The target is the specificity determinant of a type I restriction-modification system from Streptococcus suis.

Target sequence: MMPKEVKKYKLLEVCELVAGAQATKSETGIFPIYGAGVNPTGMSDSSNCPAGSIRLTRKGTVGNVYLHVEPFWAEDACFIVEPKEVIDKMYLFHWLLMKQKELAACAEGTIMPGLSLHRLSHLEIEVPDMEYQKQAVALLEEILDRSEWFIQSIPVEIDLLQRKTQGYLEDYINKLKNTHNLGG

Starting nanobody binder, numbered sequentially along the chain: QVQLVESGGGLVQPGGSLRLSCAASGSINGFSATGWYRQAPGKQRELVAHIRVNGAARYADSVKGRFTISRDNAKNTVYLQMNSLKPEDTAVYYCNERPRQYGPNGPWPSEKYNSWGQGTQVTVSS

Computed backbone of the complex, before any changes:
């Protein structure tokens, strides 16, 4: 599979980073509130991010990338990554996931590390034509689907065995992503 | 949020057929798969078949050739056609959407992935 063209962009030329906002917690809210961590910090009556949003952590643990499958409220501790028209959202998401070390290296500050827009502005991304982007995403999604089927098909009755295999399965999925995520 | 409702279970003789339906109430992203699972008493839940939005399907070896999963994207409904039913197919059948959430270390579970409906009982009398 070969792209028809590949152009090099600065990362911030192909997406916008939109900071989250202060949330109002609600005991009856149905939308999880996310900051810089993996777990929600509470619930909200409203959301500011639709399903499928990409969350990039900007303070505390800097440079972690999350793809959400449900609407949520994003707090100021994170950016929402909004792709521009040149780049497919899932193509960008997988690129960011591969570049988590480089994103974390964009942290500045000694007491409270924060994601530096200045350092982020130097990151470059090779963007093929849209047809290739969609084909690459479709291939990667097929590989991930096969891996998920494998995980879900293991006849595991012992909780300990399931915990051990989670680490293996995460490594396997990451290996498959790296094999098929070619940017140029 | 996507809500999934199972229907179509019942009592059937060995060799019989049933068609299960899984109706979705909302949009799902293109990264997800809708699956049928089953759980017999005292056994763990097992994946029987799944189908992606694009129609690609996979089956457990125990049901290949007997079960067919299909999708009507206009109705947001996934079907499981079960033919040549055997007593060992007796179970509560569940459907679930498996959209992948991803975090820094790979797949990242959501409470919605762990939320199951009541299911639909399939009983194949021997």

All structures and binding outcomes here are computed predictions, and none comes from an experiment.

## Mutant 1: Q101F

In the binder's CDR3, Q101 touches target V69 and hydrogen-bonds to its backbone. What does Q101F do?

Result: The mutant is predicted to bind more weakly and is dropped. No reliable pose emerges, but phenylalanine's side chain cannot make that hydrogen bond, which may explain the loss.

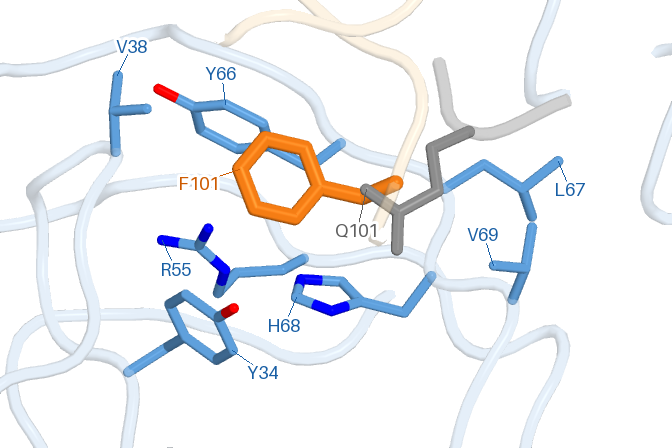
Q101F near target Y66, L67, H68 and V69, with the old side chain gray, the new one orange and target residues blue. Each close-up shows one of several predicted models, with close polar atoms joined by dashes; the description keeps to bonds found in a majority of the models.

## Mutant 2: F31Y+R58K

F31 in CDR1 rests against target M90 and E141. R58 in CDR2 forms salt bridges with target E142 and D145 and lies against R146 and W149. How does F31Y+R58K fare?

Result: This is a poorer predicted binder, so the starting design stays. Its placement is uncertain, and the effects of the added hydroxyl and the shorter cation cannot be separated.

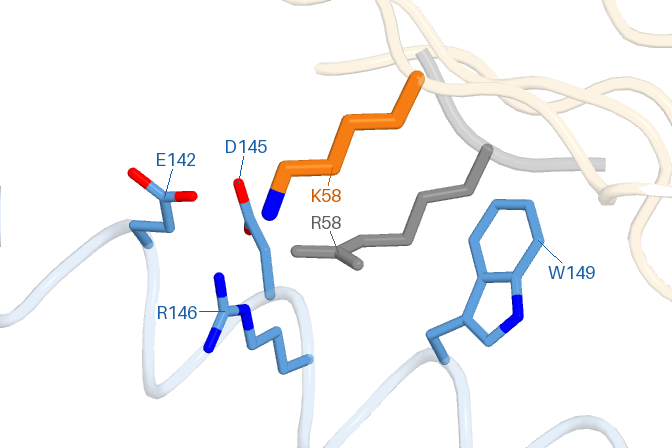
R58K beside target E142, D145, R146 and W149.

## Mutant 3: R58L

Binder R58 pairs with target E142 and D145 but also sits near the positive R146. What if R58L removes its charge?

Result: Predicted binding is about the same, and R58 stays. In a shifted pose, leucine contacts target D145, R146 and W149. Nonpolar contact and relief from repulsion may offset the lost salt bridges.

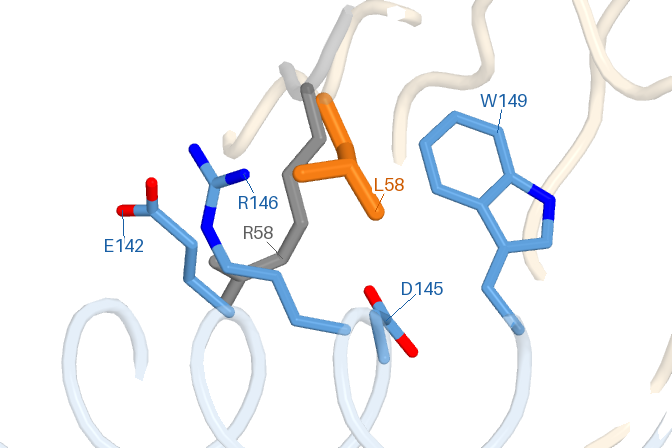
R58L near target E142, D145, R146 and W149, with the old binder laid onto the new pose.

## Mutant 4: P109F

P109 in CDR3 makes no consistent target contact. What comes of P109F?

Result: The edit is predicted to stabilize the complex and is carried forward. Phenylalanine reaches target E148 and I151, probably burying surface that proline could not. The pose shifts, adding salt bridges from binder R52 to target E148 and binder R100 to target E141, while binder Y102 loses its backbone hydrogen bond with target L67.

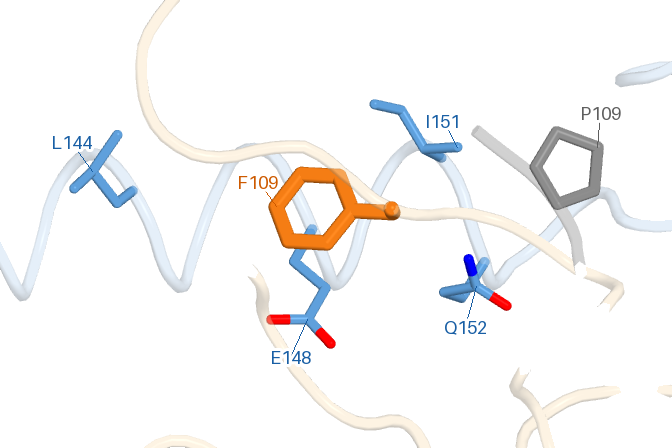
P109F near target L144, E148, I151 and Q152, with the old binder laid onto the new pose.

## Mutant 5: G30E

G30 in CDR1 only grazes target V69. Does G30E change anything?

Result: This mutant is predicted to bind more tightly and becomes the best design so far. Binder R58 gains a hydrogen bond to the backbone of target E142, and binder Y102 regains its bond with target L67. The glutamate itself finds no lasting partner, so its contacts do not explain the gain.

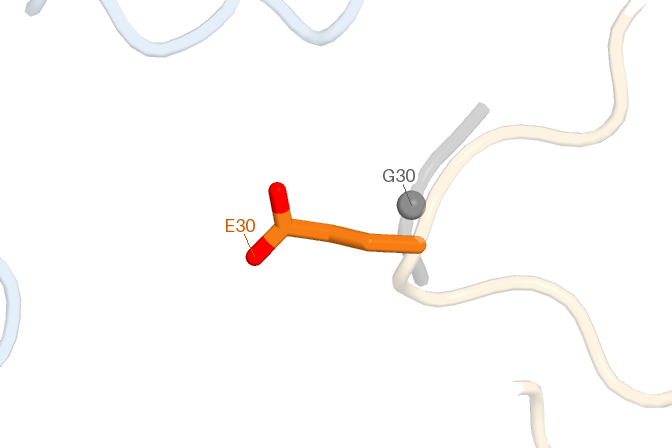
G30E, with no target residue near enough to draw.

## Mutant 6: N29G+P99V

N29 in CDR1 touches target V69, while P99 in CDR3 has no regular partner. What follows from N29G+P99V?

Result: The pair is computed to be favorable, and both edits are kept. Binder V99 and Y113 now meet target V69 as position 29 lets go, and binder E30 forms a salt bridge with target K89. Better nonpolar cover for V69 may help, though neither edit can be credited alone.

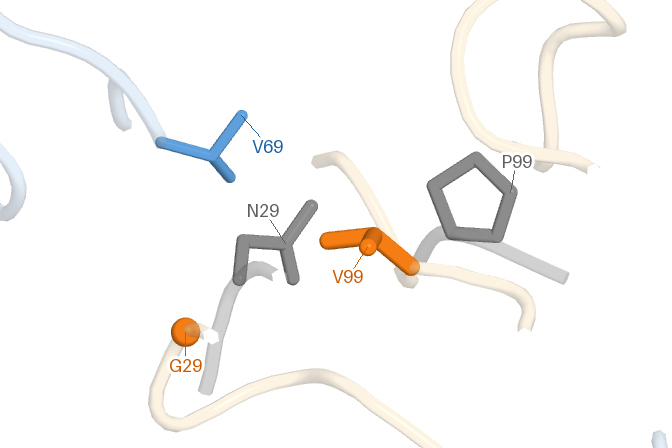
N29G+P99V with target V69.

## Mutant 7: P104G+N105G

P104 in CDR3 lies against target N64 and Y66, and its backbone hydrogen-bonds to target Q100. Binder N105 has no stable contact. How does P104G+N105G compare?

Result: It is predicted to bind far more weakly and is discarded. The pose moves, and G104 keeps the hydrogen bond but loses proline's packing, while G105 only brushes target N64 and Q100. Adjacent glycines may also leave the loop too flexible.

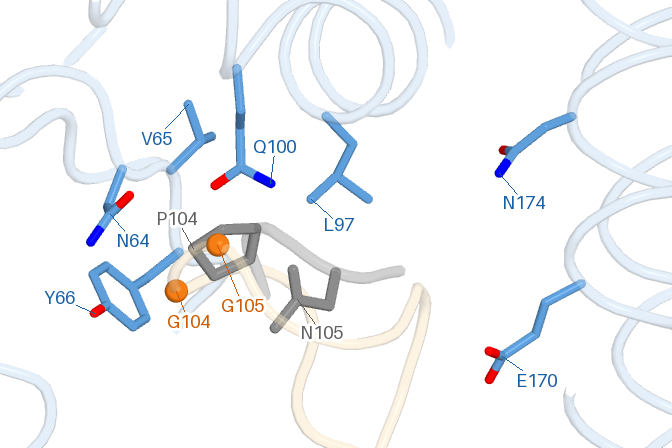
P104G+N105G near target N64, Y66 and Q100.

## Mutant 8: R100N

R100 in CDR3 lies along target L144 and forms a salt bridge with E148. What does R100N do?

Result: The edit is computed to be unfavorable and is not kept. In an altered pose, asparagine hydrogen-bonds to target E148 but misses L144, suggesting that arginine's length and charge suit this acidic helix.

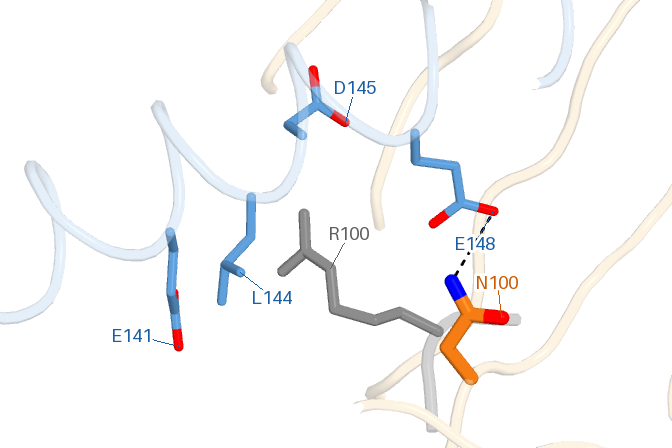
R100N beside target E141, L144, D145 and E148.

## Mutant 9: G103K+Y113R

In CDR3, G103 skims target V65, Y66 and L97, while Y113 covers target V69 and hydrogen-bonds to E70. What happens with G103K+Y113R?

Result: Together they are predicted to destabilize the complex, and both are dropped. R113 forms a salt bridge with target E70 but leaves V69, and K103 only grazes target L97. The pose shifts and binder Y102 loses its backbone bond, so the new charge pair may not repay the disturbed fit.

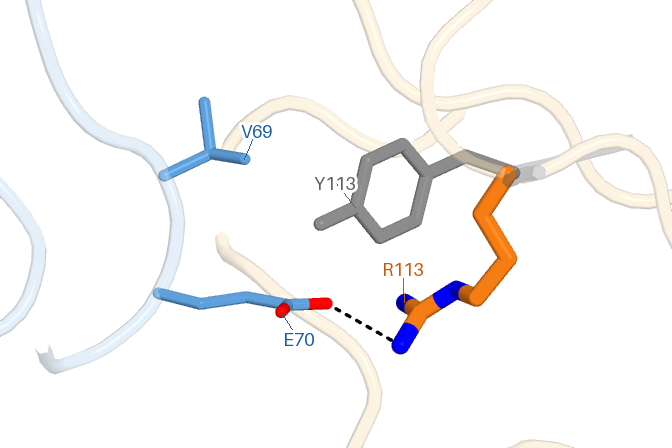
Y113R beside target V69 and E70.

## Mutant 10: Y102R

Y102 in CDR3 nestles among target L67, M90, F93, H94 and L144, bonding backbone to backbone with L67. What is the effect of Y102R?

Result: The mutant is a far poorer predicted binder and is set aside. It cannot be placed reliably, but this largely nonpolar pocket probably suits an aromatic ring much better than a charge.

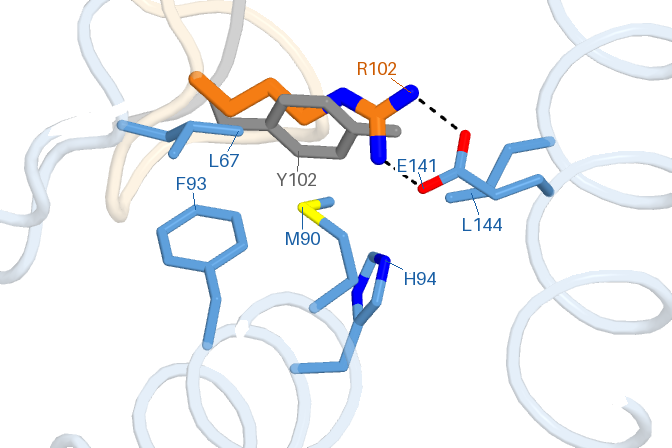
Y102R with target L67, M90, F93, H94 and L144.

## Mutant 11: Y102K+G103V

Binder Y102 occupies that pocket, and G103 lightly touches target V65, Y66 and L97. What about Y102K+G103V?

Result: Predicted binding is much weaker, and neither edit stays. No dependable pose is found. A charge in the pocket is again a plausible cause, although valine may also crowd the loop.

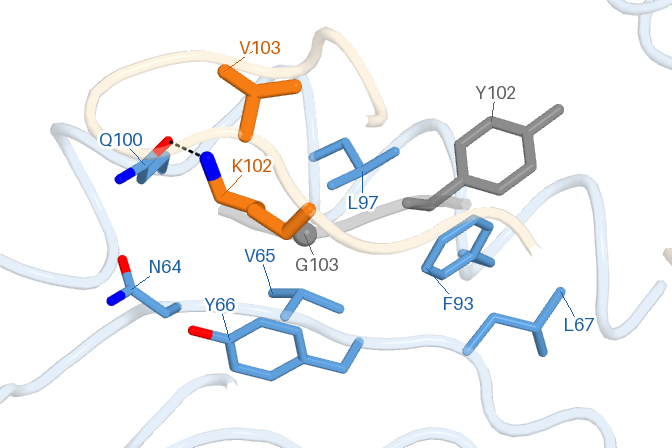
Y102K+G103V near target V65, Y66, L67, F93 and L97.

## Mutant 12: P104G+N114D

Binder P104 rests on target N64 and Y66, whereas N114, also in CDR3, lacks a consistent contact. How does P104G+N114D fare?

Result: The combination is computed to be strongly unfavorable and is rejected. In a shifted pose, G104 makes backbone hydrogen bonds with target V65 and Q100 but loses the ring's packing, and D114 finds no partner. Another large loss involving P104G points to the proline, though that edit is never tested alone.

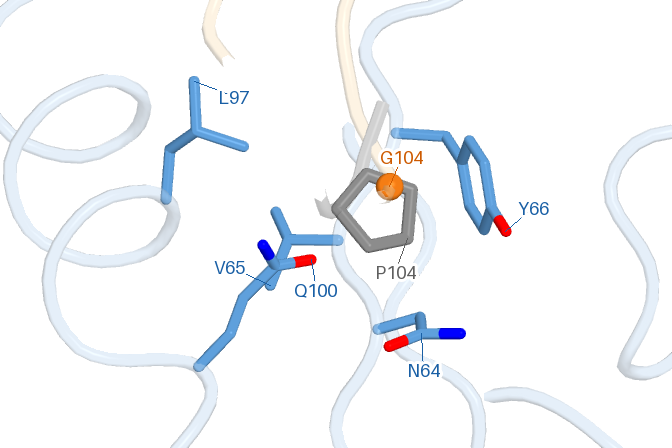
P104G beside target N64, V65, Y66 and Q100.

## Mutant 13: Y59T

Y59 in CDR2 makes only glancing contact with target W149. Does Y59T matter?

Result: Predicted binding is essentially unchanged, and Y59 stays. Threonine touches W149 just as lightly, suggesting that the ring adds little.

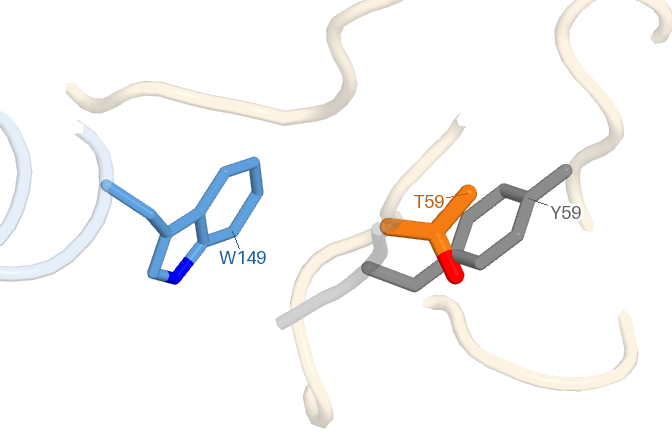
Y59T near target W149.

## Mutant 14: R98G

R98 in CDR3 leans on target Q152. What happens when R98G removes its side chain?

Result: The mutant is predicted to bind more weakly than the best design so far and is dropped. Glycine loses that contact, and binder Q101 and Y113 come away from target V69, so arginine may also support the loop's shape.

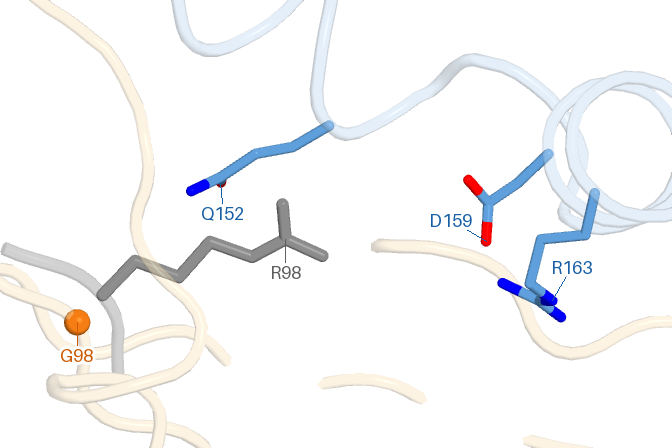
R98G with target Q152, D159 and R163.

## Mutant 15: R58E

Binder R58 now pairs with target E142 and lies against R146 and W149. What does the charge reversal R58E bring?

Result: It is predicted to destabilize the complex, so arginine remains. The pose moves and glutamate holds no contact. Since leucine is tolerated earlier, repulsion from target E142 and D145, plus lost packing, seems a likelier cause than the missing salt bridge alone.

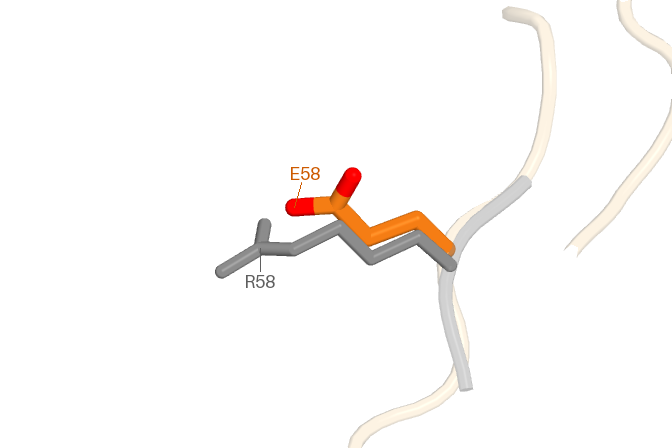
R58E, with the old binder laid onto the new pose and no target residue near enough to draw.

## Mutant 16: R100K+P104F

Binder R100 contacts target L144 and E148, and binder P104 sits against target N64 and Y66. How does R100K+P104F compare?

Result: This much poorer predicted binder is not kept. With no trustworthy pose, the cause is unclear. Phenylalanine may not fit proline's space, or lysine may substitute poorly for arginine.

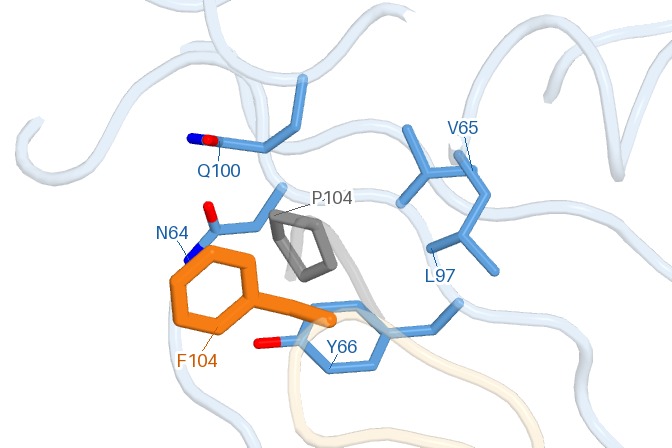
P104F near target N64, Y66 and Q100.

## Mutant 17: A33I+R52N

A33 in CDR1 has no settled contact, while R52 in CDR2 forms salt bridges with target D145 and E148. What does A33I+R52N do?

Result: The mutant is predicted to bind more tightly, and both edits are kept. I33 lies against target D145 and E148, and N52 hydrogen-bonds to D145. Binder R98 takes over the E148 salt bridge from R100, which gains a hydrogen bond to the backbone of target L144. Added packing and less crowding of arginines may both contribute.

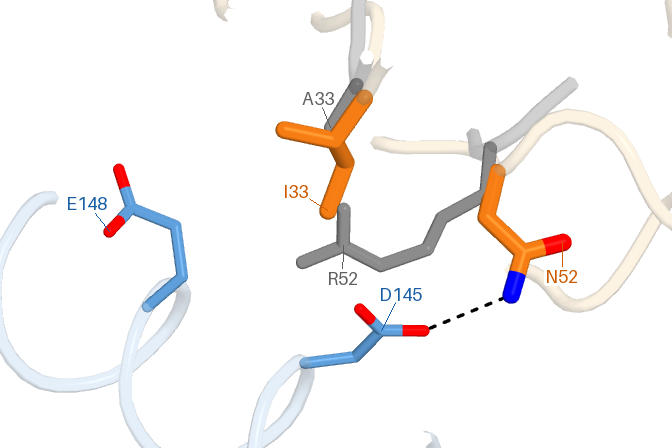
A33I+R52N beside target D145 and E148.

## The best design

The best design overall carries N29G+G30E+A33I+R52N+P99V+P109F. It is a far better predicted binder than the start, with moderate confidence in its modelled interface.

Final sequence: QVQLVESGGGLVQPGGSLRLSCAASGSIGEFSITGWYRQAPGKQRELVAHINVNGAARYADSVKGRFTISRDNAKNTVYLQMNSLKPEDTAVYYCNERVRQYGPNGPWFSEKYNSWGQGTQVTVSS

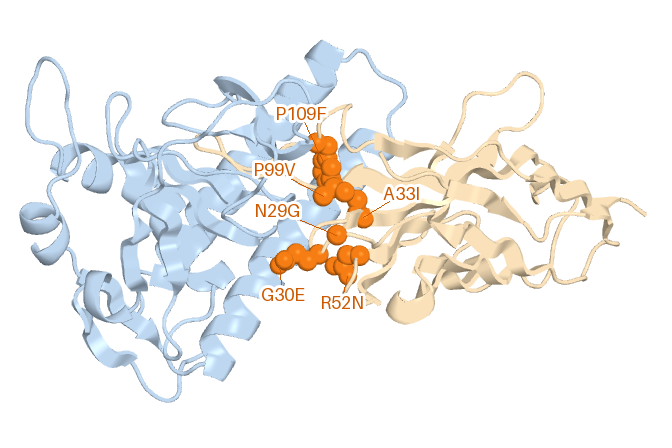
The final complex, with the target pale blue, the binder pale orange and side chains that differ from the start as orange spheres.

## What does this target want from a binder?

The predictions favor a CDR3 with aromatic Y102 in the pocket around target L67, M90 and F93, and compact, rigid P104 against target N64 and Y66. They also favor a large nonpolar side chain at binder 109, and binder V99, Q101 and Y113 around target V69.

Along the target's acidic helix, the preferred design keeps long, positive R98 and R100 and combines nonpolar I33 with neutral, polar N52. Binder position 58 accepts arginine or leucine against target W149. Elsewhere, glutamate is favored at binder 30, near target K89.

The predictions argue against a positive charge at binder 102, an acid at 58, phenylalanine at 101, and short side chains at 98 or 100. Replacing P104 also looks costly, though that evidence comes only from paired edits.